Designing a minibinder against ribosomal RNA large subunit methyltransferase H

The binder covers two neighbouring helices and nearby loops on ribosomal RNA large subunit methyltransferase H from Oscillospiraceae, a surface of small hydrophobic patches bordered by mostly basic side chains. All structures and binding outcomes here come from computational prediction, and none is measured.

Target sequence: MLSIELWCVGGLKESYWKAACTEYSKRLGAWANVTVHELREQPLPKDVSPLQIEMSLRAEGVRLLAALPKDACVTALCVEGREMDSGALAQTLDRRMTGGQSRFCYVIGGSHGLSAEVKARADEKFSLSRMTMPHMLARVFLLEQLYRAISILHGANYHK

Starting binder, 92 residues: MSKDEEILELVGFEFPINLGGKTRELAAADYDEDEKILYASVLTKENIAESENEKEAKKLLKKLGFDADVKAKAIKLKGLNMYVLVIMAKIN

The predicted pose of the binder on its target:
């Protein structure tokens, strides 16, 4: 069974984010076991230094590294990652699944991104867009894009 | 000083010295007060034996006054050409 796990720093506060994630998780659930894991984002003061940001990211990162399965295909969402169209994302998933992988973990950082260690653990780095977006929207967007990519692999007429 | 701060301070000093081989530094530490789980990582260029470092971390924590059940996970960080030893210690 295909397993898709989202590992998110921060939760969804508004009902419309929760509803959107539920809907797209349900659609993706036709082909995959979808699980979302939320880790507490460490609050930072307004006048935070770059060192304080780095230390906060590293603390979030150690919890992620502890929890991420060693045998999963881990993809980190980050701006320096590979930009892919829907076909390329589908091909990437297909290649990994044909290679015997069935557990895919997608890591979404909080307000300040992900630690260098988490990015270095990742098997792939993926950029949803050059545009900046809040992690709540990134979660919804990712779920939709995974559904679209898997629909392409199954020959569905969703992607236009 | 809270127990959280005491544990993190001690780990920050002792774990880099005693875990992860000779070329190492503390990458991070965080304490989950609700679950009583200490998370720590040590970066090194050396491959790391998990079970030996579980035993050593347990000994270090006991020496510092903390009785813990320890698990260790060694991860190759391909992008950095390094290893991270992740320590998860349940404080009793």
């Amino acid at each position: 069974m295909l397993s898709i796990e989202l590992w998110c720093v921060g939760g969804l506060k508004e009902s419309y984010w929760k509803a959107a994630c539920t809907e797209y998780s349900k659609r993706l659930g036709a082909w995959a076991n979808v699980t979302v894991h939320e880790l507490r984002e460490q609050p930072l003061p307004k006048d935070v230094s770059p060192l304080q940001i780095e230390m906060s990211l590293r603390a979030e990162g150690v919890r992620l590294l502890a929890a991420l399965p060693k045998d999963a295909c881990v993809t980190a969402l980050c701006v320096e990652g590979r930009e892919m169209d829907s076909g390329a994302l589908a091909q990437t998933l297909d290649r990994r699944m044909t290679g015997g992988q069935s557990r895919f973990c997608y890591v979404i950082g909080g307000s300040h991104g992900l630690s260098a260690e988490v990015k270095a653990r990742a098997d792939e780095k993926f950029s949803l867009s050059r545009m900046t977006m809040p992690h709540m929207l990134a979660r919804v967007f990712l779920l939709e894009q995974l559904y679209r990519a898997i629909s392409i692999l199954h020959g569905a007429n969703y992607h236009k | 000083m809270s127990k959280d701060e005491e544990i993190l301070e001690l780990v920050g000093f002792e774990f880099p010295i005693n875990l992860g081989g000779k070329t190492r530094e503390l990458a991070a530490a965080d304490y989950d007060e609700d679950e009583k789980i200490l998370y720590a990582s040590v970066l090194t260029k050396e491959n790391i034996a998990e079970s030996e470092n579980e035993k050593e971390a347990k000994k270090l924590l006991k020496k510092l006054g903390f009785d813990a059940d320890v698990k260790a996970k060694a991860i190759k960080l391909k992008g950095l050409n390094m290893y991270v030893l992740v320590i998860m210690a349940k404080i009793n």

One target helix presents R58, A59, V62, R63, L65 and A66, and the other E117, A120 and R121. The binder lays a β-sheet across both, with acidic side chains reaching the target's R63 and its loop residues R40 and K70. Each variant is made from, and compared with, the running best.

1. D30Q, I75E and G79R together score far below the starting design. No reliable pose emerges. Originally, binder D30 forms a salt bridge with target R63, binder I75 packs against target L65, and binder G79 grazes target A120. Removing a paired charge or placing one against leucine could each be costly, but the effects cannot be separated.

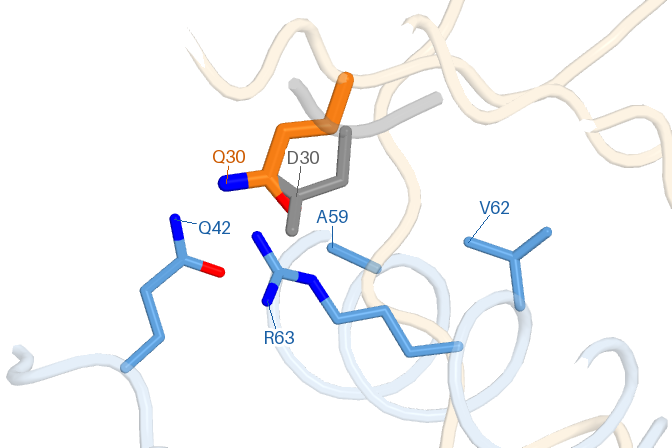
D30Q, overlaid on the earlier pose, near target Q42, A59, V62 and R63, with the old side chain gray, the new one orange and target residues blue. These views use one predicted model apiece and draw its polar contacts as dashes; the description keeps to bonds found in a majority of the models.

2. With A27E, A29L and D32F, the predicted effect is negative. The binder moves to another surface: its E27 hydrogen-bonds to target W17, while its L29 and F32 pack around target P134. Trading the D32 salt bridge to target R63 for a more hydrophobic second strand may encourage the move.

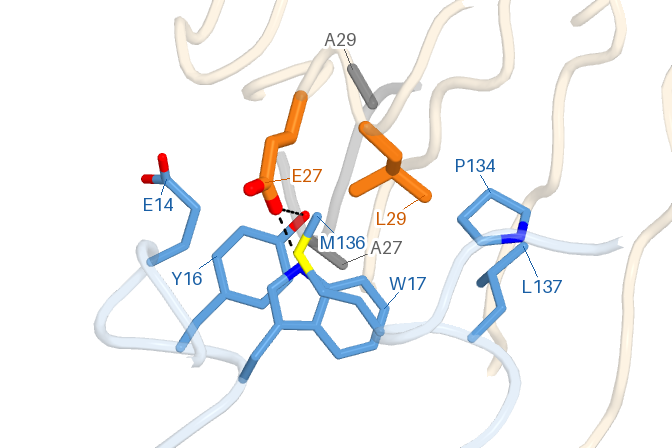
A29L and A27E, with the old binder overlaid on the new pose, near target Y16, W17, P134, M136 and L137.

3. E50D, I75S and L77T score about level with the starting design, which stays the running best. Binder D50, in the second helix, keeps the salt bridge to target K70. On the fourth strand, S75 gives up target L65 and hydrogen-bonds to target R121, while T77 retains only target A120. New polar contacts may offset the lost packing.

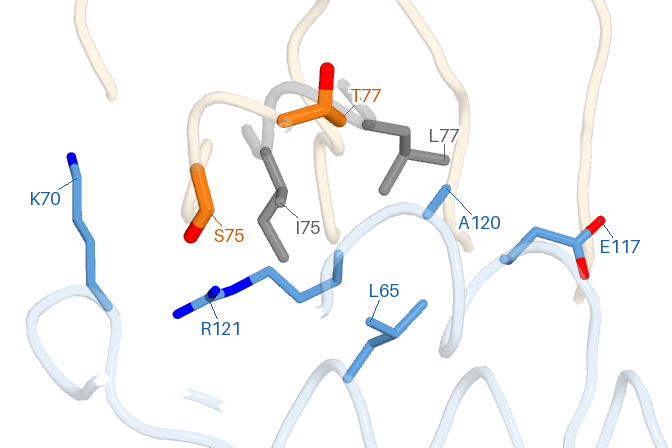
I75S and L77T beside target L65, K70, E117, A120 and R121.

4. L80F scores below the running best. This binder loop position rests on target A120 with either side chain. Binder K78 gains a backbone hydrogen bond to that alanine, but binder L77 loses target R121, suggesting that the ring disturbs neighbouring packing.

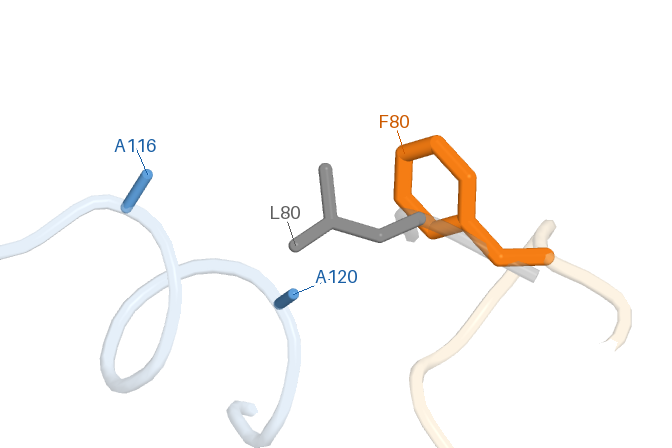
L80F beside target A116 and A120.

5. The predicted effect of R24Y, L64K and I75V is strongly negative. The variant has no dependable pose. Of the three original residues, only I75 steadily touches the target, at L65. A lysine replacing the helical L64 might weaken the binder's own fold, though nothing isolates it.

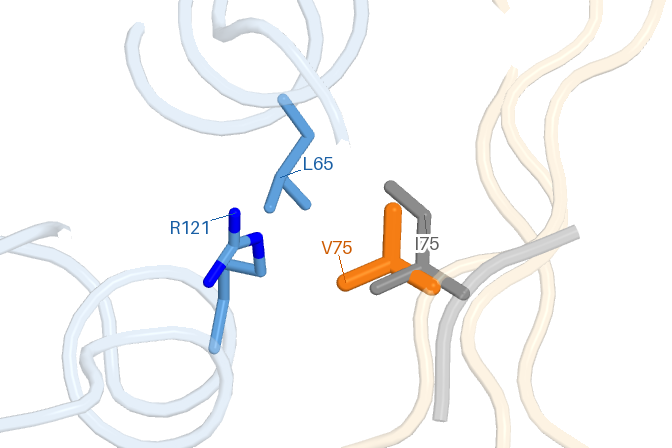
I75V, overlaid on the earlier pose, near target L65 and R121.

6. D32N, K73R and M88E land far below the running best. Again the binder cannot be placed with confidence. Its D32 normally pairs with target R63, its K73 hydrogen-bonds to the backbone of target A66 and L68, and its M88 packs on target A66. Asparagine removes a charge and glutamate brings one to a nonpolar contact, so several causes are plausible.

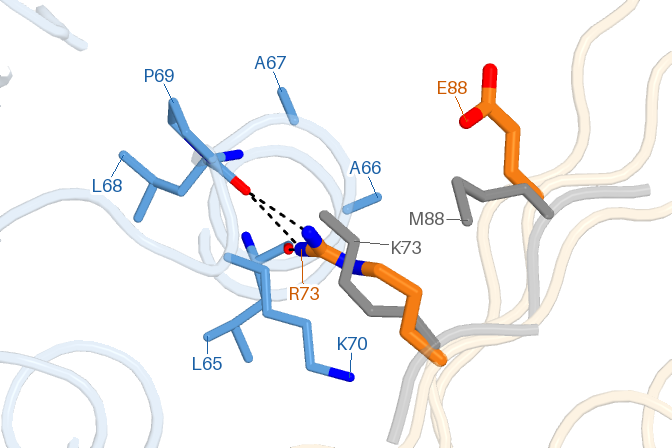
K73R and M88E near target residues L65 through K70.

7. L77F alone has a large negative predicted effect. Leucine here, on the binder's fourth strand, fits against target E117, A120 and R121, whereas phenylalanine yields no credible pose. The rigid ring is probably too bulky for the site.

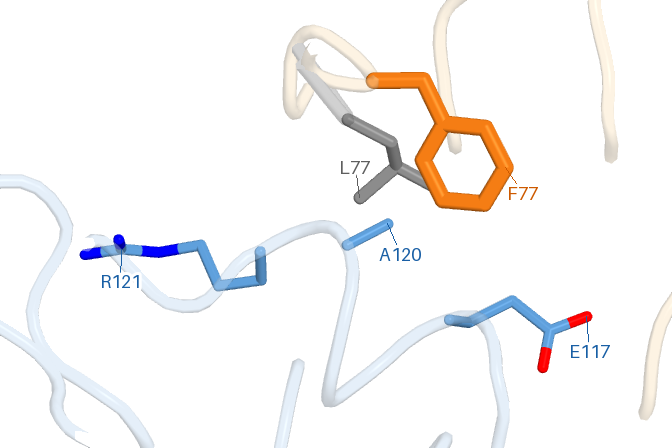
L77F beside target E117, A120 and R121.

8. A27E scores above the starting design and becomes the running best. On the binder's second strand, alanine hardly reaches target R58, while glutamate forms a salt bridge with it. The sheet also settles differently, with binder A29 taking over from Y39 against target V62. This substitution is also part of variant 2, so the setback there likely involves its companions.

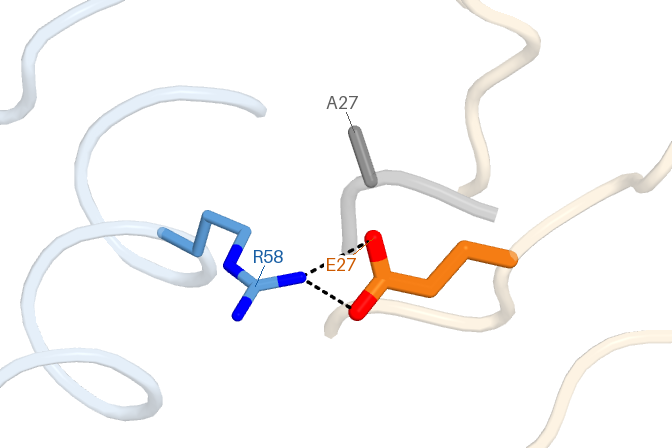
A27E beside target R58, with the old binder overlaid on the new pose.

9. For E27D, D32E and E50Q, the predicted effect is sharply negative. The shorter binder D27 loses target R58 and lies near the like-charged target E117. Binder E32 still pairs with target R63, but neutral Q50 only brushes target K70, and binder A74 loses its backbone hydrogen bond to that lysine. Conservative substitutions thus dismantle several polar contacts at once.

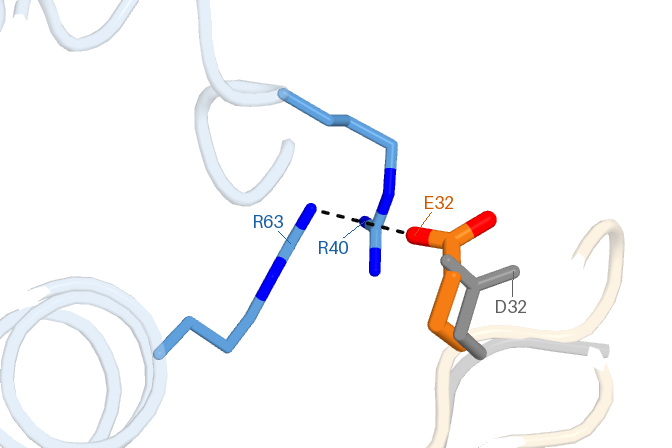
D32E beside target R40 and R63.

10. I75L leaves the prediction essentially unchanged and is not kept. In the running best, isoleucine packs on target L65 and R121. Leucine keeps L65 and leans toward target K70 instead, apparently an even exchange.

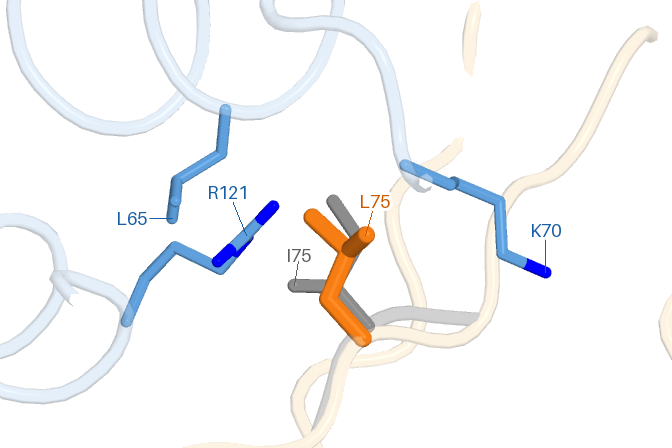
I75L among target L65, K70 and R121.

11. V86F scores far below the running best. Valine on the binder's fifth strand packs against target A66, and with phenylalanine no trustworthy pose is found. The sheet probably lies too close to the helix here to admit a ring.

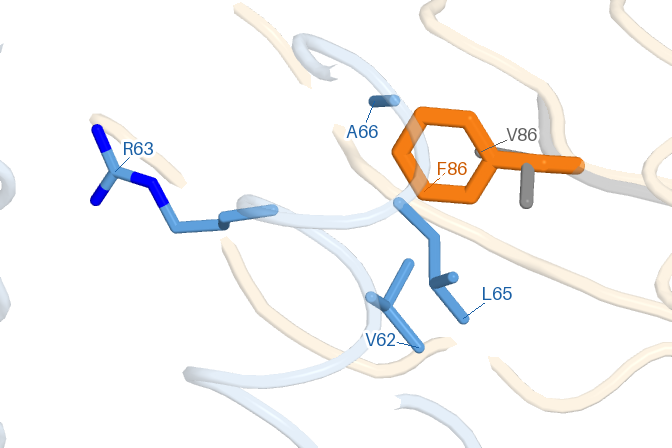
V86F, overlaid on the earlier pose, near target V62, R63, L65 and A66.

12. The predicted effect of L77I is negative, and large. Isoleucine keeps target A120 and R121 but loses target E117. Shape appears to matter, since the two side chains are the same size. Yet T77 also lacks E117 in the neutral variant 3, where other substitutions accompany it, so that contact alone does not explain the drop.

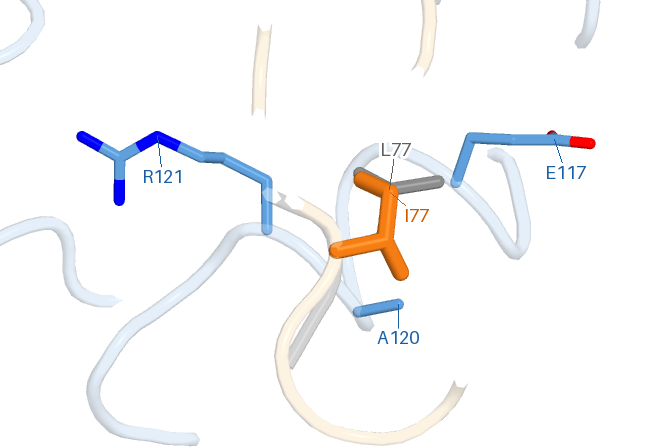
L77I beside target E117, A120 and R121.

13. Combining E50R, K76R and V84P puts the design far below the running best. None of the new residues holds a steady target contact. The salt bridge from binder position 50 to target K70 disappears, as does binder A74's backbone bond to that lysine. Charge reversal and a proline within the fifth strand are both plausible culprits.

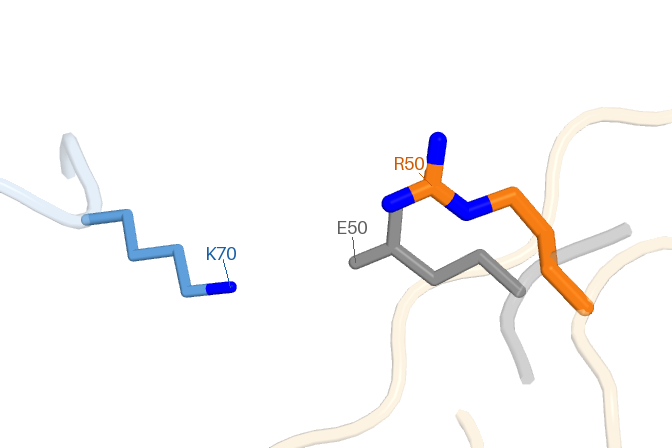
E50R near target K70.

14. F13K, G20D and I75V have a positive predicted effect and are all carried into the new running best. Binder positions 13 and 20 make no steady target contact before or after. V75 keeps target R121 but releases L65, while binder K73 gains a hydrogen bond to the backbone of target L65 and packs on target K70. The smaller valine may let the strand settle closer, but no substitution can take the credit alone, and I75V also appears in variant 5.

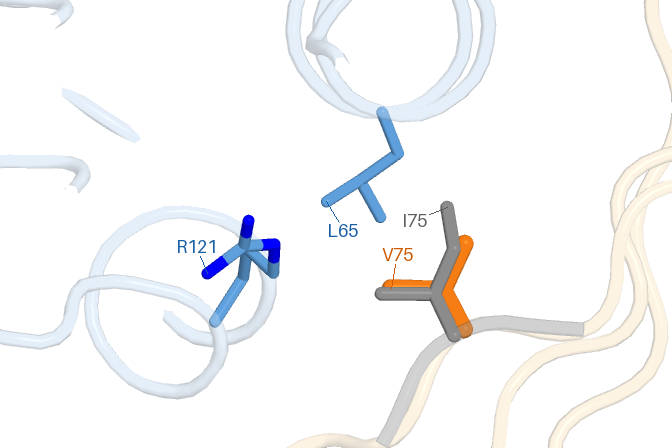
I75V beside target L65 and R121.

15. E27R scores about the same as the running best and is not adopted. The salt bridge to target R58 gives way to two positive charges close together. The contacts do not explain this tolerance, which shows that the bridge is dispensable in this background.

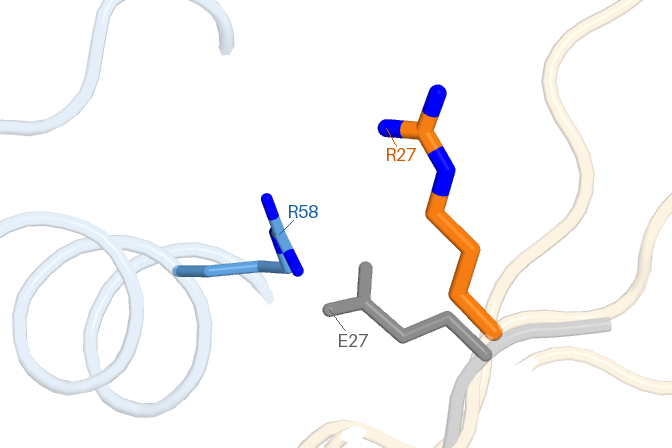
E27R beside target R58.

16. D30E falls far below the running best. By now, aspartate on the binder's second strand forms salt bridges with target R40 and R63, hydrogen-bonds to Q42 and packs on A59. Glutamate retains only R63. The charge is unchanged, so the extra methylene probably carries the carboxylate out of this network.

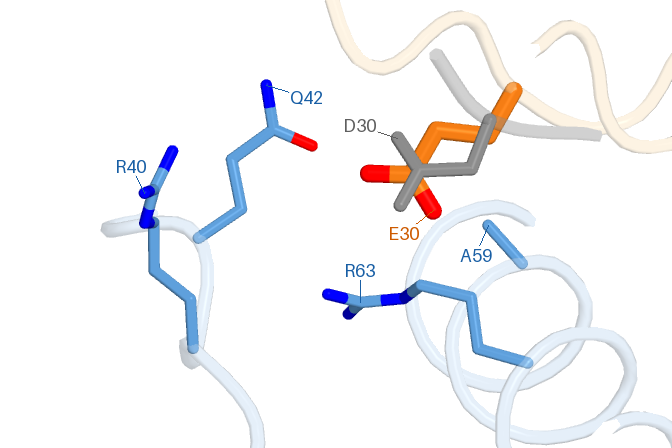
D30E among target R40, Q42, A59 and R63.

17. With E27M, the predicted effect is strongly negative. Methionine packs on target R58 in place of the salt bridge, and binder A74 loses its backbone bond to target K70. Since arginine is tolerated here, the cause may be a hydrophobic residue shifting the sheet, more than the missing negative charge.

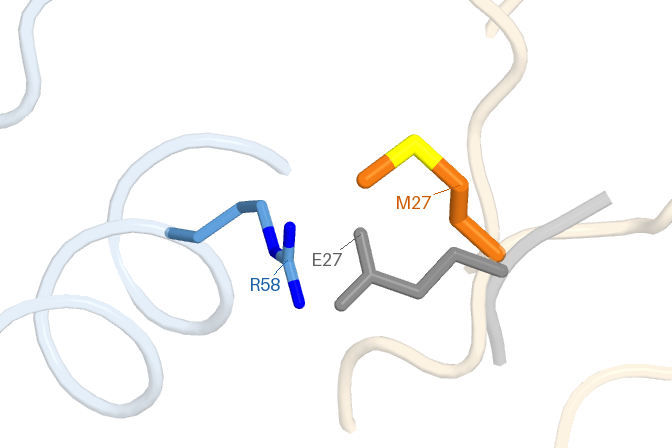
E27M beside target R58.

18. K78L scores far below the running best. This binder loop position keeps its backbone hydrogen bond to target A120 but loses its salt bridge to target D123. The bond from binder A74 to target K70 also goes. The lysine plausibly anchors this edge of the interface.

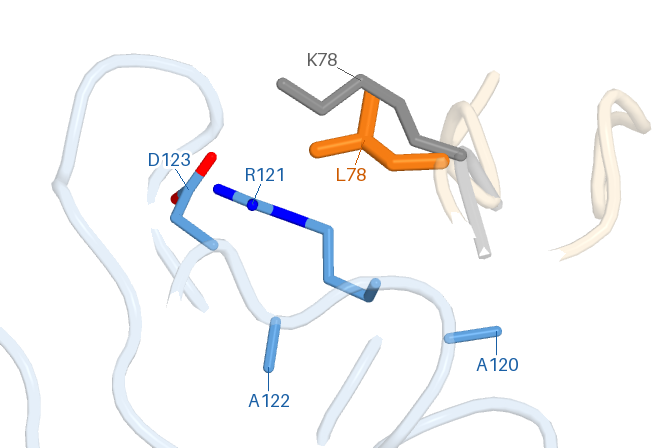
K78L beside target A120, R121, A122 and D123.

The best design overall is variant 14, which carries F13K, G20D, A27E and I75V. It scores far above the starting design, and its interface is predicted with confidence.

Final sequence: MSKDEEILELVGKEFPINLDGKTRELEAADYDEDEKILYASVLTKENIAESENEKEAKKLLKKLGFDADVKAKAVKLKGLNMYVLVIMAKIN

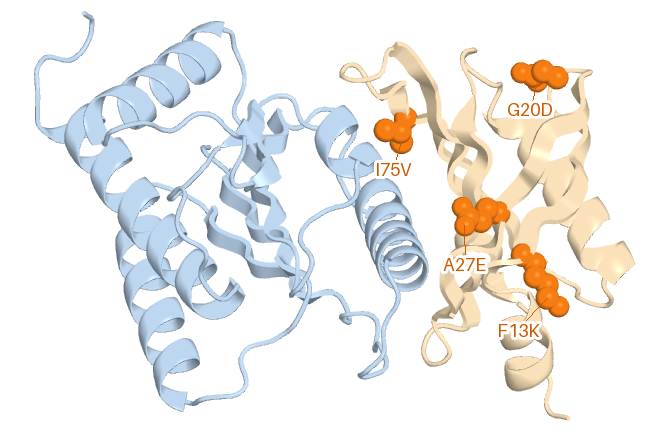
The final complex, with the target pale blue, the binder pale orange and side chains that differ from the start as orange spheres.

The predictions favor a close-fitting sheet with precisely placed charges around it. The clearest polar requirements are a short aspartate at binder position 30, reaching target R40, Q42 and R63, and lysine at 78, facing target D123. Acids at 32 and 50, facing target R63 and K70, are worth keeping, although they are changed only in combinations. Opposite target R58, position 27 does best with a long charged side chain: glutamate improves on alanine, and arginine later matches it.

For packing, the predictions favor leucine at binder positions 77 and 80 against target A120, and valine at 86 against target A66, alongside binder Y39 and M88. Position 75 is more forgiving and accepts several aliphatic residues. Binder K73 and A74 hold the target's L65 to K70 stretch through hydrogen bonds, and every variant seen to lose the A74 bond scores far lower, making it a useful warning sign. The substitutions to avoid are phenylalanine at 77, 80 or 86, isoleucine at 77, glutamate at 30, and hydrophobic replacements for the charges at 27 and 78.